The target is a YCII-related domain-containing protein.

Target sequence: MRVMVMVKATPSSEAGAMPDGQLLADMGRYNEELVKAGVMLAGEGLHPSSRGVRVRFSGSTRTVTDGPFTETHELVAGFWLWQVRSMEEAIEWVRRCPNPMPEDSEIEIRPVFEAEDFGPEFTPELREQEERLRQTLASRG

Starting binder sequence: RGFWFWYLYMVRRYVERLLKTDDPDAKKKIEQVLEFLESVVKMYNDDGEFDDFLREVRDMRRRLKKGESSDKDILKEILDFLDRFEKRLQ

Predicted structure:
């Protein structure tokens, strides 16, 4: 199964605080373990929400709002995409993670939709079309 | 291969801050940066493609530990290393 692993923002990350050297070294070793285990598919850090925008959809209206945004714990500071056997495995990997922030923080784990999660309306023909699109996007990456 | 650019960006900012301040713990912090860079190079070095960068990081770590190069000299080397490593990843 694939999971999205979201490092939630904190006041430090929203302020653009730099990680210290011990955090960098610990995260480097942790990420190296993820790669060696074949767990890591992708991982990125994000700029603070002050560098972001939201586009609100309301009927035919599209409204652009610049950051920063409130509700810091709902914002994402970084993420991984993992290949794991189960949610229990994902939780165990996150338990081993060094705290990614210089303060109390939270990591959210959310399963990614797989083909078996779709009903019978997701026909073999649609599955083939989706797979070709994914391969096309991967080849451009 | 593209997902480490954010970490490299943050390391660059951290090194630049160390260069312009007189941090009493600079040597320890530089060693931590070099340990991180070694981890990143290893993750890209599947077929020995980045053996040159790996040797370079290890040499910087050795010279820092033995006091053969100053903290400021190593920090400048790290900035040059980052420029060349990022270009190689393109």

All structures and binding outcomes here come from computation, not measurement.

The first design changes the binder's second helix with Glu35Gln. The glutamate rests against target Ala25 and forms a salt bridge with target Arg29. Computed binding stays about level. Glutamine hydrogen-bonds to that arginine, so a neutral polar partner seems sufficient. Only improvements are carried forward, and the starting binder remains the parent, the sequence on which the next design is built.

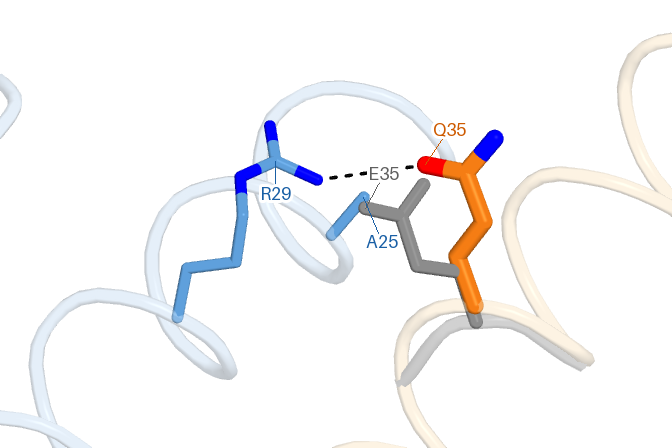
Glu35Gln beside target Ala25 and Arg29, with the old side chain gray, the new one orange and target residues blue. The close-ups each come from a single predicted structure, whose polar contacts are dashed; the discussion ignores those that don't recur across predictions.

Next come Trp6Gly and Glu49Asp. The tryptophan lies against target Gly45, while the glutamate has no steady partner on the target. Predicted binding is essentially unchanged. The new glycine only grazes target Glu44 and Gly45, suggesting that the large ring contributes little overall.

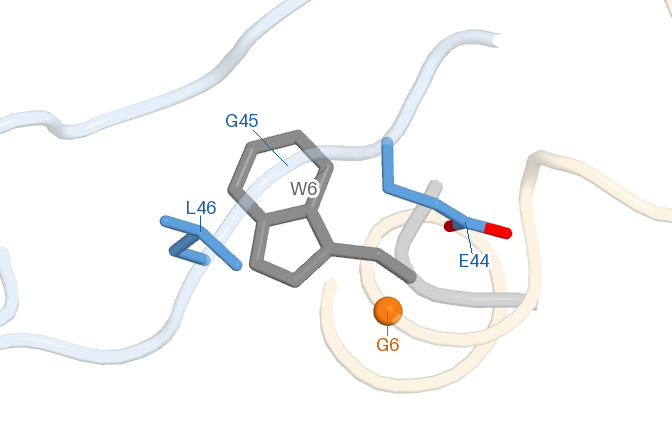
Trp6Gly beside target Glu44, Gly45 and Leu46.

Phe3Tyr, Arg13Leu, Tyr14His and Glu35Asp arrive together. On the target, the phenylalanine touches Met40 and Gly43, the arginine Met18, the tyrosine Asp20 and Gly21, and the glutamate Ala25 and Arg29. The combination is computed to be strongly unfavorable. The binder cannot be placed reliably, so contacts cannot tell us which change is responsible.

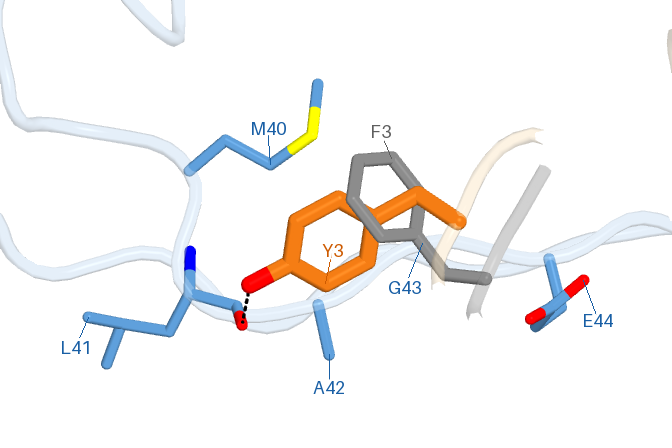
Phe3Tyr with target residues Met40 through Glu44.

Another design combines Trp4Gln, Arg13Trp, Tyr14His and Met43Lys. The old side chains meet, respectively, target Asn31; Met18; Asp20 and Gly21; and Asn31, Glu32 and Val35. Computed binding goes down sharply, again without a dependable placement. Both this design and the previous one contain Tyr14His and replace binder Arg13, but neither isolates a cause.

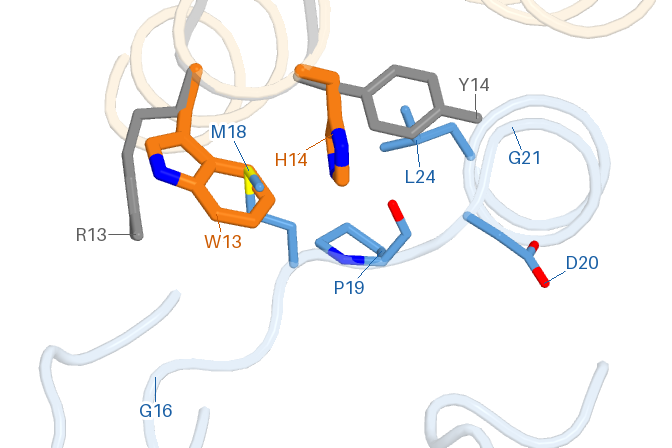
Tyr14His and Arg13Trp, overlaid on the parent's pose, near target Met18, Pro19, Asp20 and Gly21.

Now consider Phe3Met, Tyr9Ser, Tyr14Phe and Arg17His. In the parent, these positions contact target Met40 and Gly43; His47; Asp20 and Gly21; and Met18, in that order. The set is predicted to be neutral. Methionine meets target Met40 and Ala42, serine has no lasting contact, and histidine stays on target Met18. Phenylalanine touches target Met18 and Gly21 but lacks tyrosine's hydrogen bond to the Gly21 backbone, a loss that may be either minor or compensated.

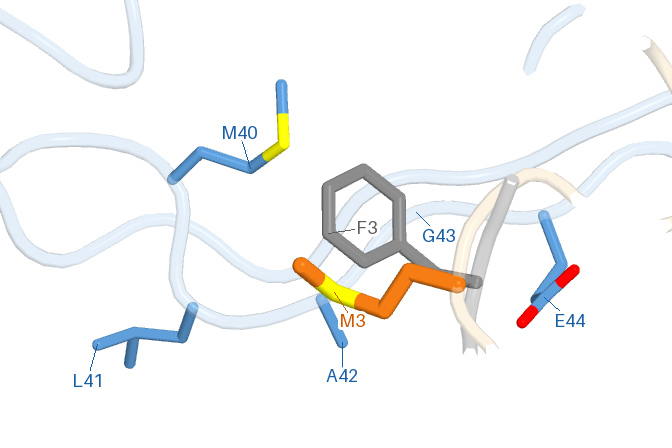
Phe3Met alongside target Met40 through Glu44.

Trp6Ser replaces the ring lying on target Gly45, and the accompanying Lys42Arg replaces a lysine that only brushes target Glu32. The pair is predicted to improve binding, and this design becomes the parent. Serine hydrogen-bonds to target Glu44 through both side chain and backbone, and also to the backbone of target Gly45. Arginine makes a salt bridge with target Glu32. Either the small hydroxyl-bearing residue at the strand or the charge pair at the helix could explain the gain.

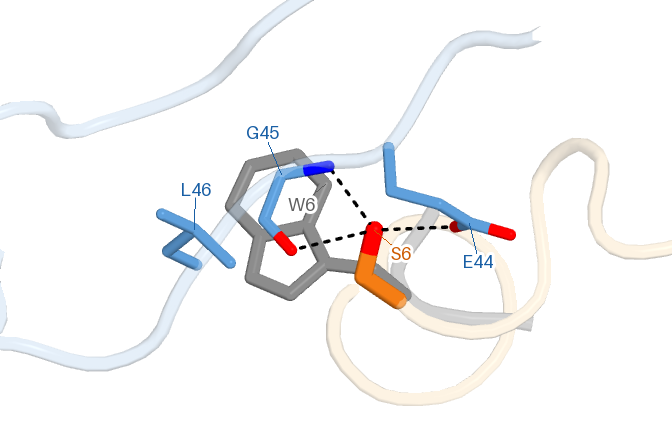
Trp6Ser next to target Glu44, Gly45 and Leu46.

Arg13Gln and Met43Leu follow. The arginine leans on target Met18, and the methionine spans target Asn31, Glu32 and Val35. Computed binding goes down. Glutamine retains its contact, but leucine no longer reaches target Asn31, and binder Arg42 loses its packing against target Glu32. A branched leucine may follow this helix surface less well than flexible methionine, although the two changes are not separated.

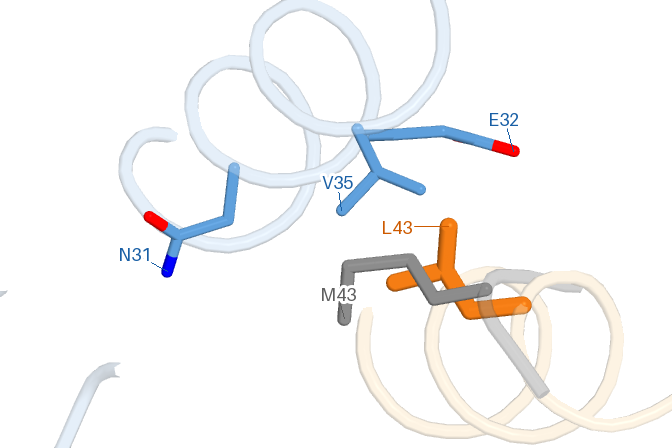
Met43Leu facing target Asn31, Glu32 and Val35.

Tyr7Trp alters a first-helix residue that makes only glancing contact with target Leu24 and Gly45. The change is computed to be favorable and is kept. Tryptophan settles against target Pro19, Leu24 and Met27. Its larger ring system probably fills a hydrophobic patch that tyrosine leaves mostly uncovered.

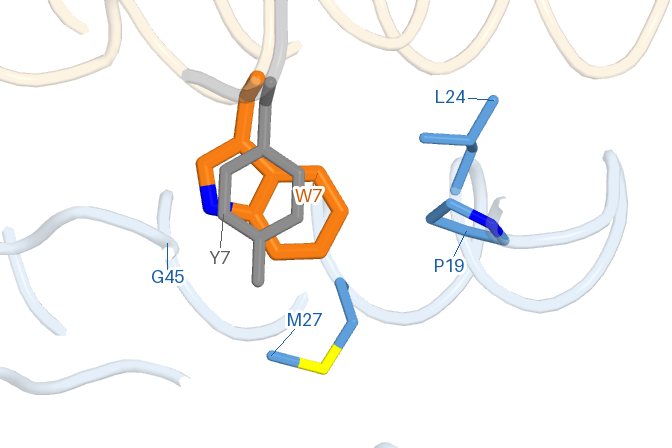
Tyr7Trp among target Pro19, Leu24, Met27 and Gly45.

Phe3Tyr now appears alone, at a loop position touching target Met40, Ala42 and Gly43. Predicted binding hardly moves, so phenylalanine stays. Tyrosine lies against target Val35, Met40 and Ala42, and this surface apparently accepts either ring. That hints that Phe3Tyr alone does not explain the earlier sharp drop, though the parent differs.

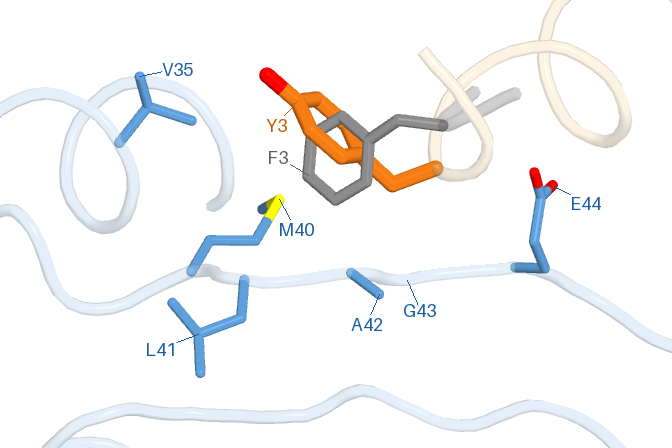
Phe3Tyr near target Val35 and Met40 through Glu44.

Val11Ala shortens a first-helix side chain that rests on target Leu24. Computed binding goes up substantially, giving a new parent. Alanine still touches that leucine, and binder Tyr14 now reaches it too. Binder Met10 gains contact with target Met18, and binder Trp4 forms a backbone-to-backbone hydrogen bond with target Gly43. Removing bulk likely lets the whole helix seat more closely.

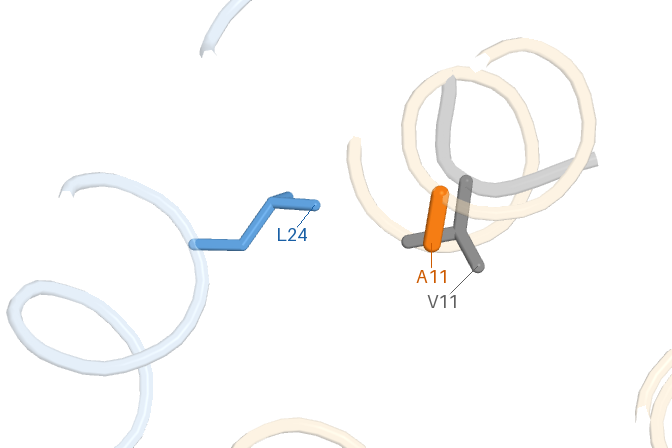
Val11Ala opposite target Leu24.

The next design carries Phe3Ser, Trp4Leu, Ser6Thr and Met43His. The phenylalanine covers target Met40, Ala42 and Gly43; the tryptophan touches target Asn31 and Met40 and, with the serine, hydrogen-bonds along target Gly43 to Gly45. The methionine meets target Asn31, Glu32, Val35 and Met40. Together the changes are predicted to impair binding severely. No reliable arrangement emerges, so lost hydrophobic contact is only a possible explanation.

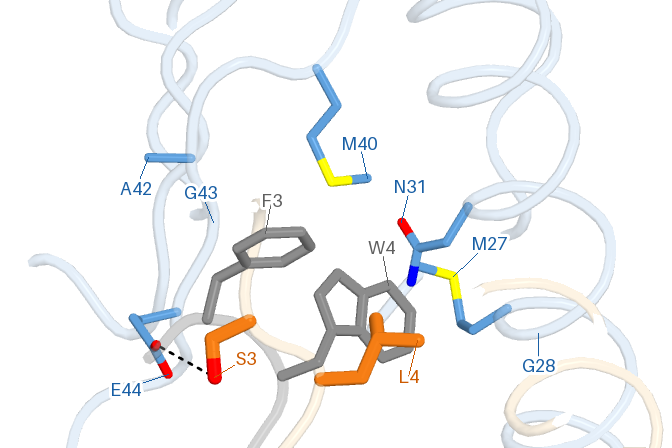
Phe3Ser and Trp4Leu near target Asn31, Met40, Ala42, Gly43 and Glu44.

Trp4Leu returns with Met10Tyr, Ser39His and Asp71His. On the target, the tryptophan touches Asn31 and Met40, the methionine Met18 and Pro19, and the serine Gly28 and Glu32; the aspartate has no regular partner. This combination is computed to be favorable, and all four changes enter the parent. Leucine and tyrosine preserve their predecessors' contacts, including position 4's backbone hydrogen bonds. Binder His39 keeps the hydrogen bond to target Glu32 and adds contact with target Arg29, while binder His71 remains unengaged. Binder Phe3 trades target Gly43 for Leu41, and binder Trp7 reaches target Leu23. Better packing is plausible, but no single change can be credited.

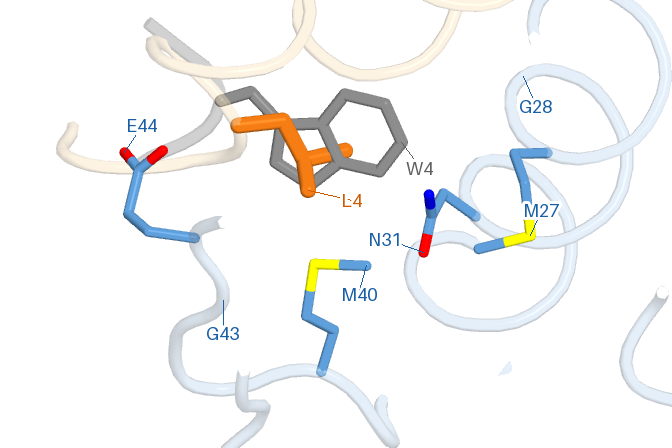
Trp4Leu near target Met27, Asn31, Met40, Gly43 and Glu44.

Tyr9Leu and Arg13Glu, both at positions touching target Met18, are combined with His39Trp and Met43Leu. The histidine meets target Gly28, Arg29 and Glu32, and the methionine target Asn31, Glu32 and Val35. Computed binding goes down steeply. Binder Leu9 loses steady contact, although Glu13 still touches target Met18. Tryptophan lacks the hydrogen bond to target Glu32, and binder Leu43 retains only target Val35. Binder Ala11, Glu35 and Phe36 also lose contacts, suggesting a poorer fit across both helices.

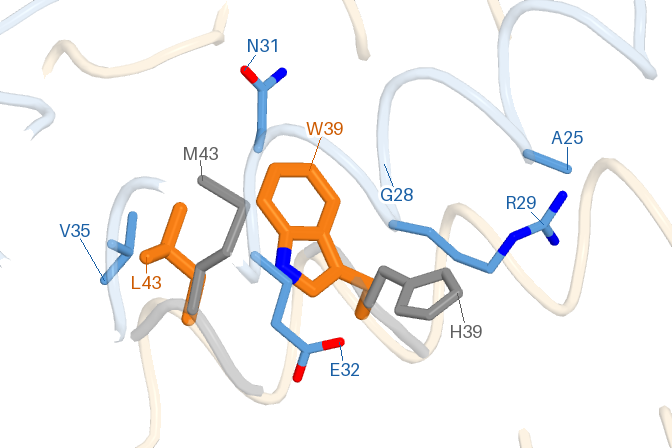
His39Trp and Met43Leu against target Gly28, Arg29, Asn31, Glu32 and Val35.

Gly2Tyr adds a ring where glycine just skims target Glu44. The change is computed to be neutral and is not kept. Tyrosine contacts target Val35 and Met40, and its backbone hydrogen-bonds to that of target Gly43. However, binder Leu4 gives up its own bond to that glycine, and binder Phe3 leaves target Leu41 and Ala42. Gains and losses appear to cancel.

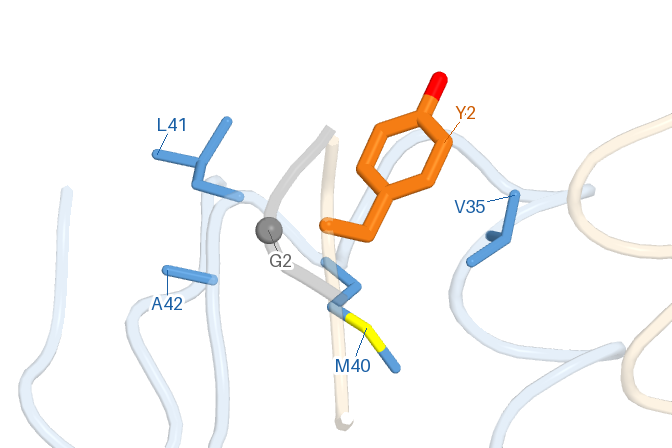
Gly2Tyr, with the parent overlaid on the new pose, near target Val35, Met40, Leu41 and Ala42.

Leu4Phe, Phe5Met, Ser6Gly and Gln32Asp come as a set. The first three positions hydrogen-bond along target Gly43 to Gly45, while the glutamine touches target Gly21 and bonds to both the backbone and side chain of target Gln22. The set is predicted to impair binding. Methionine keeps the backbone bond to target Glu44, but phenylalanine and glycine lose their positions' bonds to the strand, and aspartate loses the bond to the side chain of target Gln22. The thinner hydrogen-bond network is a likely cause.

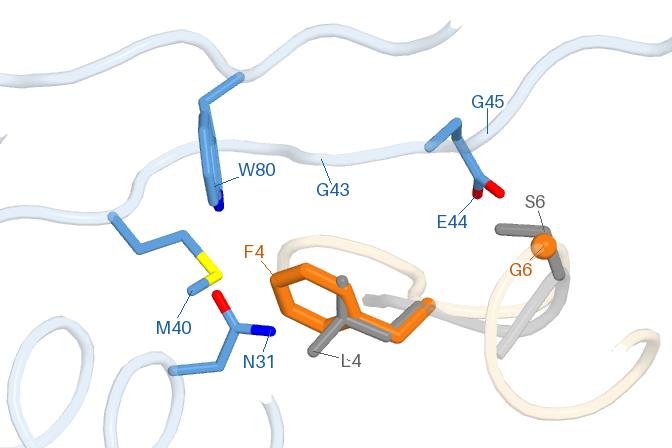
Leu4Phe and Ser6Gly near target Asn31, Met40 and Gly43 through Gly45.

Leu4Asn replaces a residue that touches target Asn31 and Met40 and bonds through its backbone to target Gly43 and Glu44. Computed binding holds steady, and leucine stays. Asparagine loses the packing but retains both hydrogen bonds, implying that the backbone matters more here than the side chain.

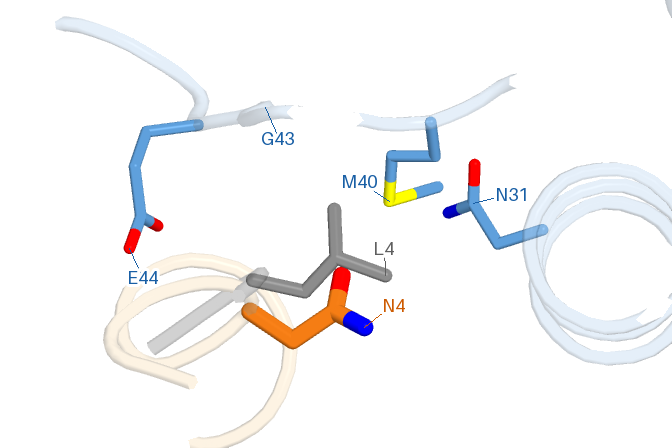
Leu4Asn beside target Asn31, Met40, Gly43 and Glu44.

Phe36Tyr adds a hydroxyl to a second-helix ring lying against target Leu24 and Gly28. The change is computed to be unfavorable. Tyrosine touches the same residues, so the contacts do not explain the result. One possibility is the cost of burying a hydroxyl without a hydrogen-bond partner.

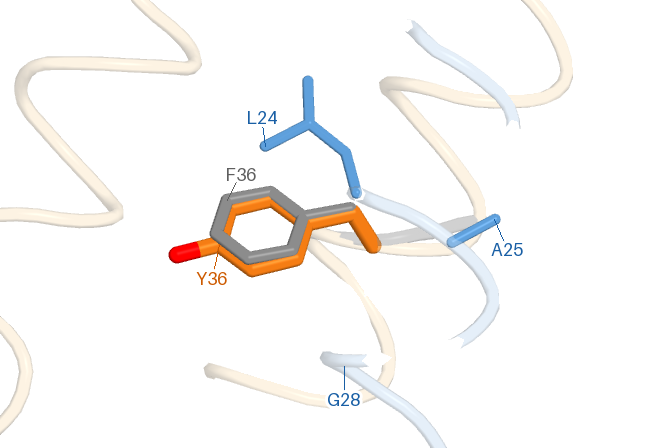
Phe36Tyr against target Leu24, Ala25 and Gly28.

The best design overall carries Trp4Leu, Trp6Ser, Tyr7Trp, Met10Tyr, Val11Ala, Ser39His, Lys42Arg and Asp71His. Its predicted binding is far better than the starting binder's, and its interface is modelled with confidence.

Final binder sequence: RGFLFSWLYYARRYVERLLKTDDPDAKKKIEQVLEFLEHVVRMYNDDGEFDDFLREVRDMRRRLKKGESSHKDILKEILDFLDRFEKRLQ

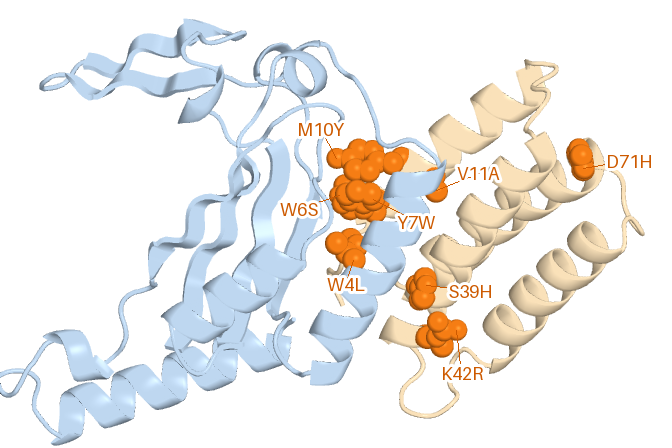
The whole final complex, with the target pale blue, the binder pale orange and side chains that differ from the start as orange spheres.

The predictions favor a binder that covers the target's hydrophobic surface around Met18, Pro19, Leu24 and Met27 while hydrogen-bonding to its strand at Gly43 to Gly45. The clearest preferences, each shown by a single change, are a large tryptophan at binder position 7, a small alanine at 11, and phenylalanine over tyrosine at 36. Along the strand, the favored arrangement uses the backbone of binder positions 4 to 6 and a serine at 6. Position 3 accepts several largely hydrophobic side chains near target Met40, and position 4 tolerates leucine or asparagine.

On the binder's second helix, the predictions favor Gln32 bonding to target Gln22, His39 and Arg42 engaging target Glu32, and a flexible Met43 across target Asn31 and Val35. These preferences, like that for serine at 6, come from combined changes and are less certain. Position 35 can meet target Arg29 with glutamate or glutamine. The predictions argue against extra bulk at 11, a hydroxyl on the ring at 36 and combinations that strip hydrogen bonds from the strand. More tentatively, they disfavor histidine at 14 and replacing the methionine at 43.